Mutating a nanobody against a Prochlorothrix hollandica ATPase

Target ATPase sequence: MVAGTREPGGKYEEALPLLERSLAIREQELGANDPSTATSLNNLALLYQSMGRYEEALPLFQRAVEIATQTLGPDHPNTQLFKQNLQILRDSLNP

Starting nanobody, numbered sequentially along the chain: QVQLQESGGGLVQPGGSLRLSCAASGTYFRIGTMGWYRQAPGKERELVASITASGRPKYAESVEGRFTISRDNVKNTLYLQMNSLKPEDTAMYYCRDQILGSWGQGTQVTVSS

All structures and changes in binding described here were predicted, not measured.

The first mutant changed the binder's arginine 30 to lysine and leucine 100 to glutamate. Arg30, in CDR1, formed a salt bridge with target Glu20, while Leu100, in CDR3, rested against target Pro59 and Arg63. With both in place, predicted binding was far worse than for the starting design, the initial reference. No reliable pose emerged. Lysine's shorter reach or glutamate's loss of hydrophobic surface could have been responsible.

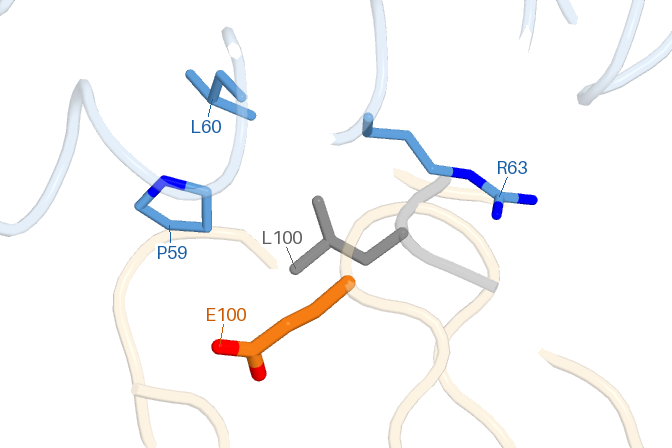
Leucine 100 to glutamate near target Pro59, Leu60 and Arg63, with the old side chain gray, the new one orange and target residues blue. Dashes in these pictures mark polar contacts in a single prediction; a bond that most other predictions lack is treated as absent in the text.

Tyrosine 28 to histidine altered a CDR1 ring that lay against target Glu56, Pro59 and Leu60 and hydrogen-bonded to the Glu56 backbone. The swap left predicted binding about level with the reference. Histidine kept the hydrogen bond and packed against target Tyr48, Glu56 and Leu60, although the binder's Leu100 lost target Pro59. A smaller ring apparently sufficed.

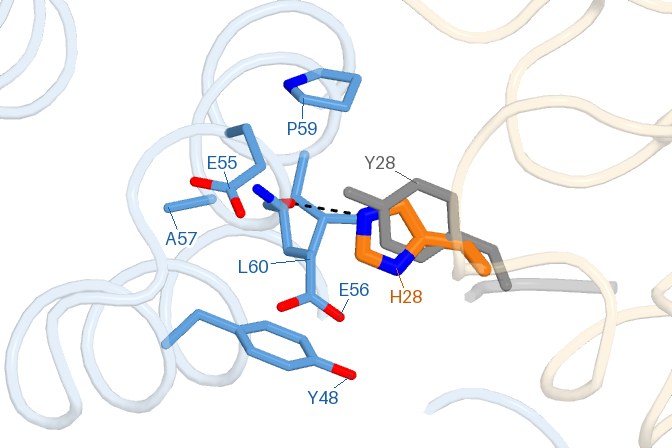
Tyrosine 28 to histidine, with target Tyr48, Glu56, Pro59 and Leu60.

Threonine 33 to arginine replaced a CDR1 residue that hydrogen-bonded to target Glu27 through both backbone and side chain. Predicted binding worsened, and the model found no dependable pose. Despite its complementary charge, arginine probably could not reproduce the close geometry of a short hydroxyl side chain.

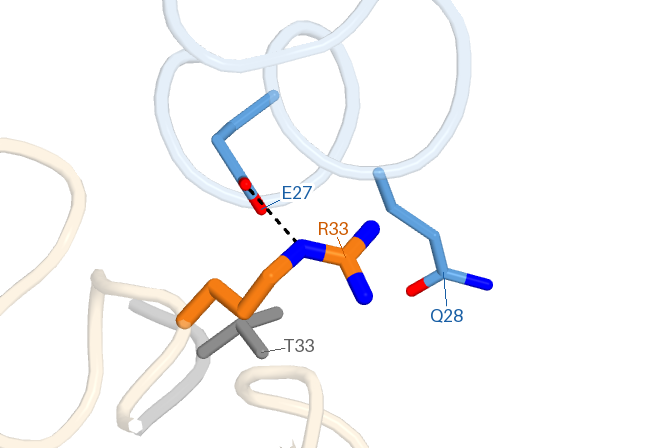
Threonine 33 to arginine, with target Glu27 and Gln28.

Glycine 101 to leucine added a side chain where CDR3 only grazed target Arg63. The modeled complex suggested essentially unchanged binding. Leucine packed against target Ala32 and Arg63, and the binder's Arg96 no longer sat near the like charge of Arg63. However, the binder's Ile99 lost its backbone hydrogen bond to that arginine, so gains and losses may have canceled.

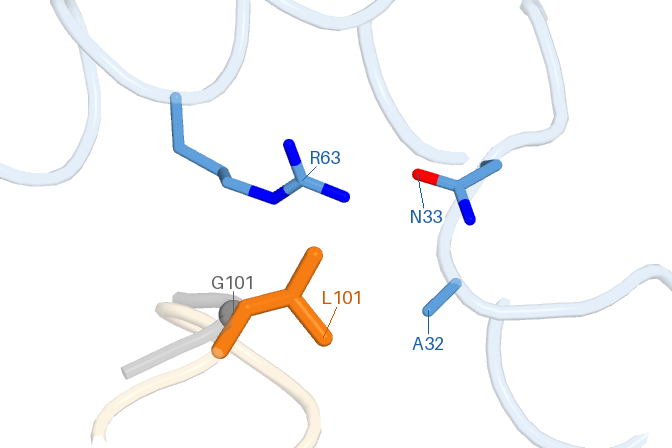
Glycine 101 to leucine, with target Ala32, Asn33 and Arg63.

Isoleucine 31 to leucine reshaped a CDR1 side chain nestled against target Glu20, Leu23 and Ala24. With leucine there, the binder was expected to bind about as well as before. Only the Glu20 contact survived, and the binder's Leu100 lost target Pro59, suggesting that these peripheral contacts were individually dispensable.

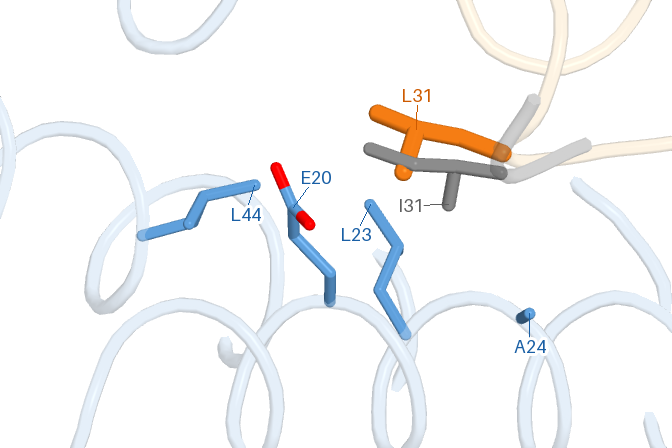
Isoleucine 31 to leucine, with target Glu20, Leu23, Ala24 and Leu44.

Arginine 30 to isoleucine changed, on its own, the binder's salt-bridge partner for target Glu20. This swap gave a far weaker predicted binder, with no trustworthy pose. Isoleucine cannot pair with a carboxylate, so the ion pair probably helped anchor CDR1.

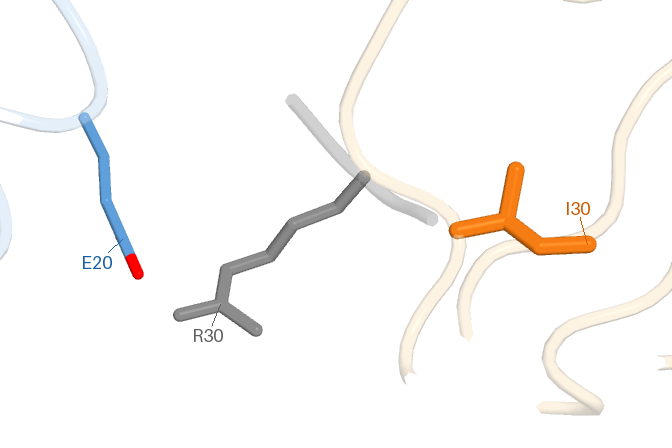
Arginine 30 to isoleucine, laid onto the reference pose beside target Glu20.

Threonine 27 to tyrosine enlarged a CDR1 residue that touched and hydrogen-bonded to target Glu56. Computed binding held roughly steady. Tyrosine hydrogen-bonded to target Glu20 instead and packed against Glu20, Tyr48 and Glu56, while the binder's Ile31 lost target Ala24. The extra reach seemed merely to trade one interaction for another.

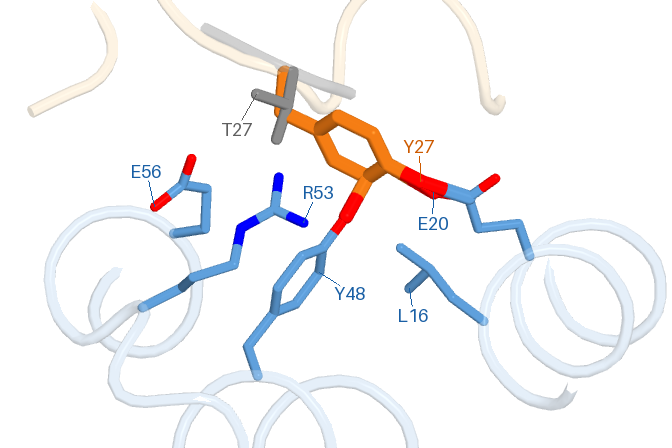
Threonine 27 to tyrosine, with target Glu20, Tyr48 and Glu56.

Isoleucine 99 to leucine moved the branch point of a CDR3 side chain that packed against target Leu23 and Glu27, its backbone hydrogen-bonded to target Arg63. The model suggested tighter binding, and this mutant became the reference. Leucine kept those interactions and also reached target Leu41, though the binder's Leu100 lost target Pro59. Branching farther from the backbone probably let it fill the hydrophobic recess between the target's helices more fully.

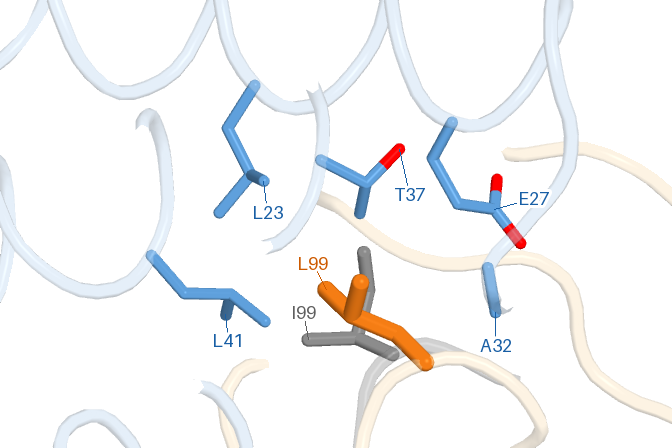
Isoleucine 99 to leucine, with target Leu23, Glu27, Thr37 and Leu41.

Threonine 52 to serine came together with leucine 99 to phenylalanine. The binder's Thr52, in CDR2, leaned on target Gln28, and Leu99 sat against target Leu23, Glu27 and Leu41. With this pair, predicted binding was much worse and the pose was uncertain. A rigid ring may have overfilled the recess, but the methyl group lost at position 52 could also have mattered.

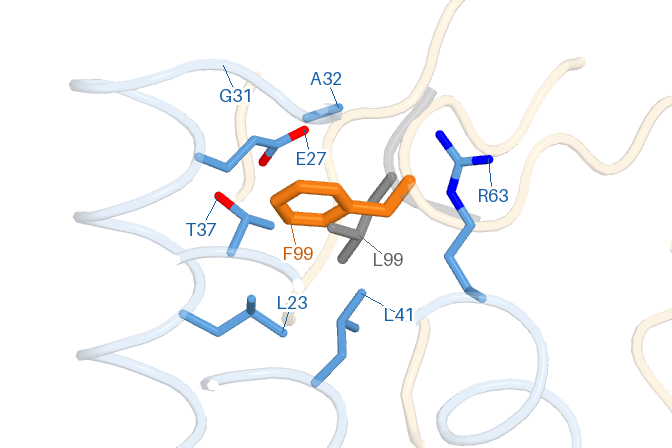
Leucine 99 to phenylalanine, with target Leu23, Glu27, Leu41 and Arg63.

Isoleucine 31 to threonine was combined with glycine 101 to proline. The binder's Ile31 contacted target Glu20, Leu23 and Ala24, whereas Gly101 just brushed target Arg63. The swaps produced a far weaker predicted binder that could not be placed reliably. Threonine offers less nonpolar surface and proline restricts the backbone, and their effects could not be separated.

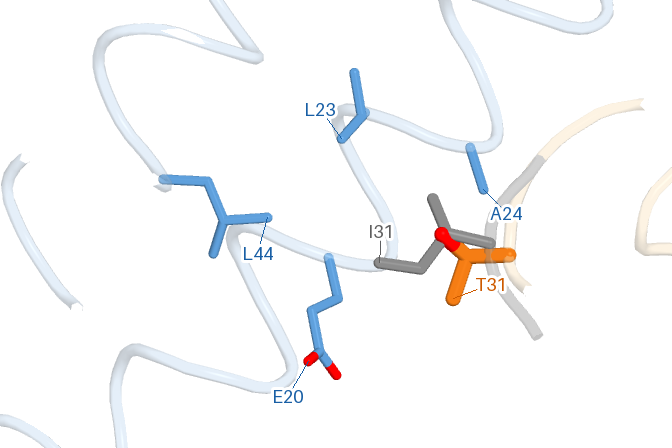
Isoleucine 31 to threonine, laid onto the reference pose near target Glu20, Leu23 and Ala24.

Leucine 99 to threonine put a small polar residue where the binder met target Leu23, Glu27 and Leu41. Predicted binding fell sharply, with no convincing pose. Threonine was presumably too short and too polar for this recess, consistent with leucine's advantage over isoleucine arising from reach.

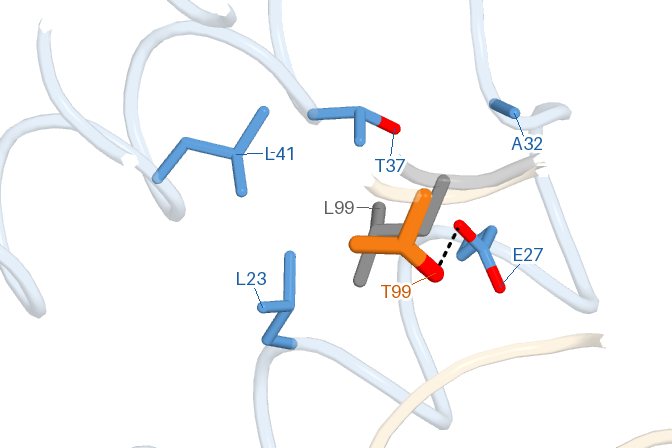
Leucine 99 to threonine, with target Leu23, Glu27, Thr37 and Leu41.

Glycine 32 to alanine added a methyl group where CDR1 scarcely met target Glu27. The modeled complex pointed to looser binding. Alanine made no persistent target contact, and the neighboring Ile31 lost target Leu23 and Ala24. Those same losses had been tolerated with leucine at 31, so the contacts did not fully explain the result; the loop may have needed glycine's backbone freedom.

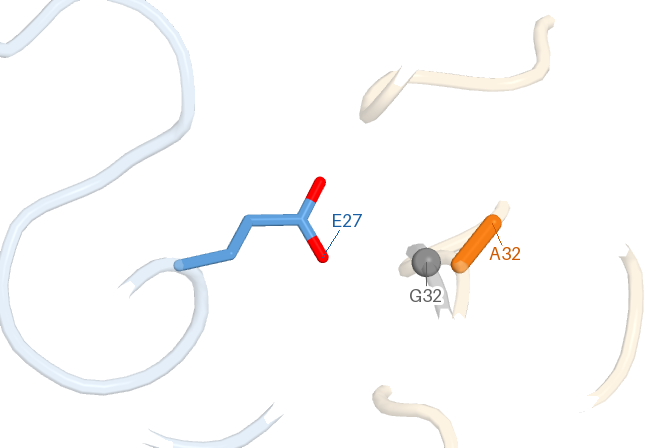
Glycine 32 to alanine, beside target Glu27.

Tyrosine 28 to valine was paired with glycine 101 to glutamate. In the current reference, the binder's Tyr28 lay against target Tyr48, Glu56 and Leu60, and Gly101 skimmed target Arg63. With both mutations, the binder was expected to bind worse. Valine retained only Leu60. Glutamate packed and formed a salt bridge with Arg63 and hydrogen-bonded to target Asn33, but also approached the like-charged target Glu66, while the binder's Arg96 was no longer near Arg63. Either the missing ring or that repulsion might have outweighed the new bonds.

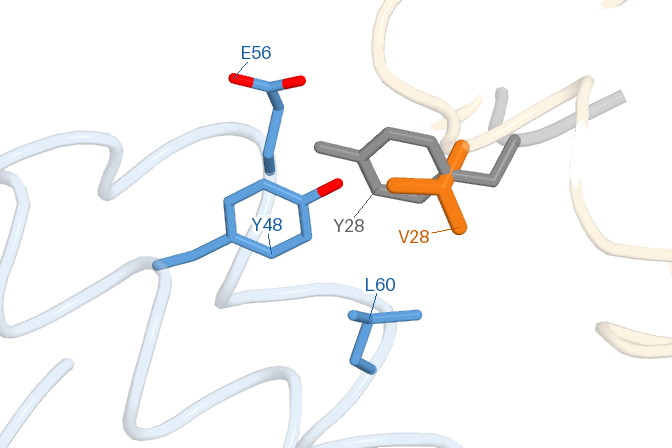
Tyrosine 28 to valine, with target Tyr48, Glu56 and Leu60.

Tyrosine 28 to phenylalanine was made alongside leucine 100 to phenylalanine. The binder's Tyr28 touched target Tyr48, Glu56 and Leu60, while Leu100 by now touched only target Arg63. Together the swaps gave a stronger predicted binder, which became the reference. Phe28 kept the same partners, Phe100 spread across target Pro59, Leu60 and Arg63, and the binder's Arg96 no longer lay close to Arg63. Broader nonpolar coverage of that helix was a plausible reason, although neither mutation was tested alone.

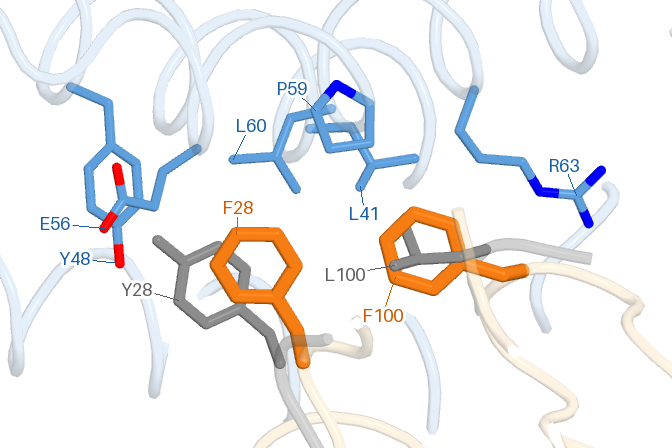
Tyrosine 28 and leucine 100, each to phenylalanine, with target Tyr48, Glu56, Pro59, Leu60 and Arg63.

Glycine 101 to isoleucine revisited the binder's glancing contact with target Arg63. Predicted binding worsened greatly. Isoleucine packed against Arg63 and no contact was lost elsewhere, so the contacts offered no explanation. Leucine had been tolerated in an earlier background, so branching next to the backbone, or the changed neighbors, may have strained CDR3.

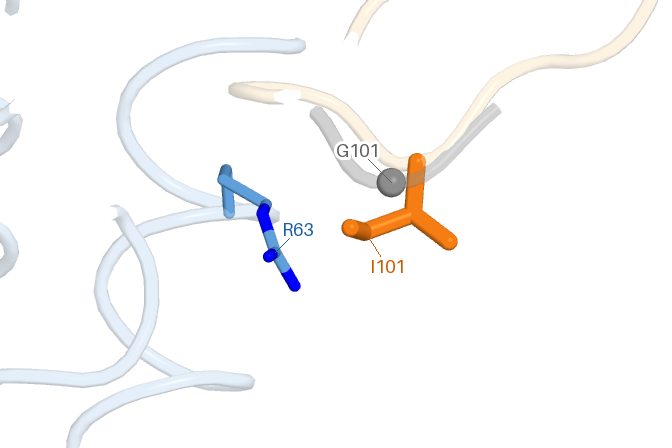
Glycine 101 to isoleucine, beside target Arg63.

Glutamine 98 to arginine lengthened a CDR3 residue that had only faint contact with target Glu27, Ala32 and Arg63. The model indicated tighter binding, and the mutant was carried forward as the reference. Arginine formed a salt bridge with Glu27 and a hydrogen bond to its backbone, and the binder's Ser54 gained a hydrogen bond to target Gln28. Unlike position 33, this site apparently gave arginine room to engage Glu27 without displacing an existing partner.

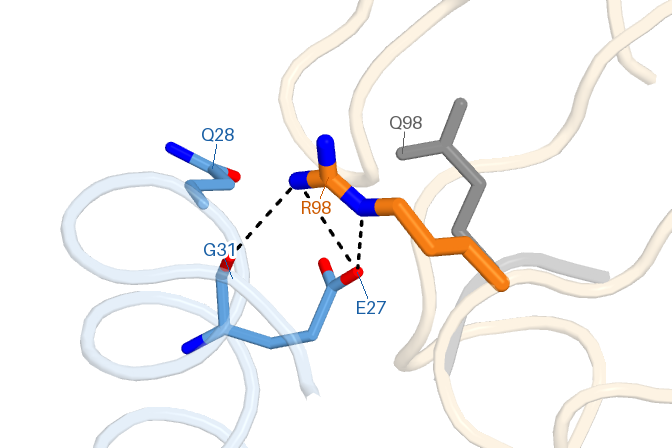
Glutamine 98 to arginine, with target Glu27, Gln28 and Gly31.

Threonine 52 to valine exchanged a hydroxyl for a methyl where CDR2 rested on target Gln28. With valine in place, expected binding was about the same. The packing persisted, suggesting that shape mattered more than the hydroxyl. The binder's Arg30 gained a hydrogen bond to target Tyr48, while Ser54 lost its bond to Gln28 and Phe100 lost target Leu60.

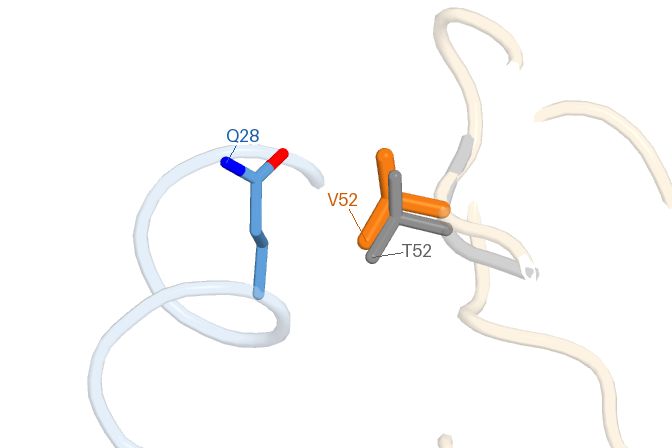
Threonine 52 to valine, beside target Gln28.

Arginine 98 to glycine was combined with leucine 99 to isoleucine. The binder's Arg98 held target Glu27, and Leu99 packed against target Leu23, Glu27 and Leu41. The swaps left a far weaker predicted binder. Glycine only grazed Glu27 and target Ala32, isoleucine fell short of Leu41, and the binder's Ser54 and Phe100 lost target Gln28 and Leu60, respectively. Each mutation removed a feature associated with an earlier gain, so both probably contributed.

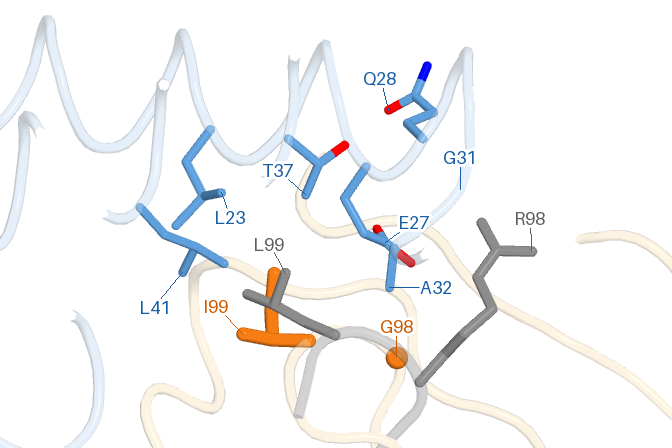
Arginine 98 to glycine and leucine 99 to isoleucine, with target Leu23, Glu27, Ala32 and Leu41.

The best design overall carried tyrosine 28 to phenylalanine, glutamine 98 to arginine, isoleucine 99 to leucine and leucine 100 to phenylalanine. It had a confidently modeled interface and was predicted to bind far better than the starting nanobody.

Its sequence: QVQLQESGGGLVQPGGSLRLSCAASGTFFRIGTMGWYRQAPGKERELVASITASGRPKYAESVEGRFTISRDNVKNTLYLQMNSLKPEDTAMYYCRDRLFGSWGQGTQVTVSS

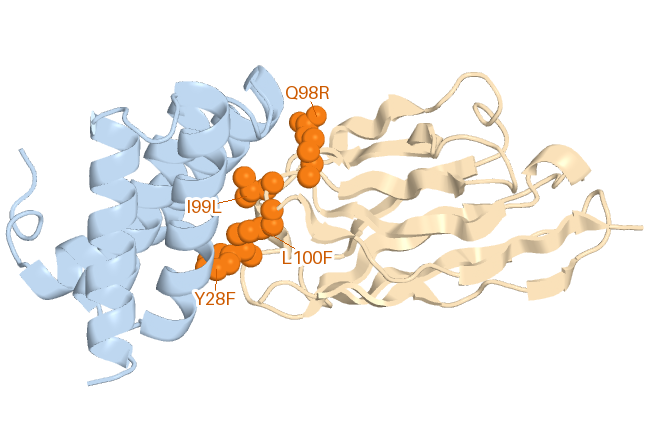
The final complex, with the target pale blue, the binder pale orange and the side chains that differ from the start as orange spheres.

For this target, the predictions favored a closely fitted hydrophobic center flanked by charge pairs. On the binder, that meant leucine at 99 reaching target Leu23 and Leu41, with its backbone bonded to target Arg63, and aromatic rings at 28 and 100 covering target Tyr48, Glu56, Pro59, Leu60 and Arg63. Arginine at 30 suited target Glu20, while arginine at 98 and threonine at 33 together engaged target Glu27. Binder positions 27, 31 and 52 were more forgiving, accepting tyrosine, leucine and valine, respectively, without predicted gain.

The predictions argued against losing the charge at binder position 30, placing a short polar residue at 99, putting arginine at 33, or replacing glycine 32 even with alanine. Glycine also remained the safest choice at 101, where added target contacts never came with better predicted binding.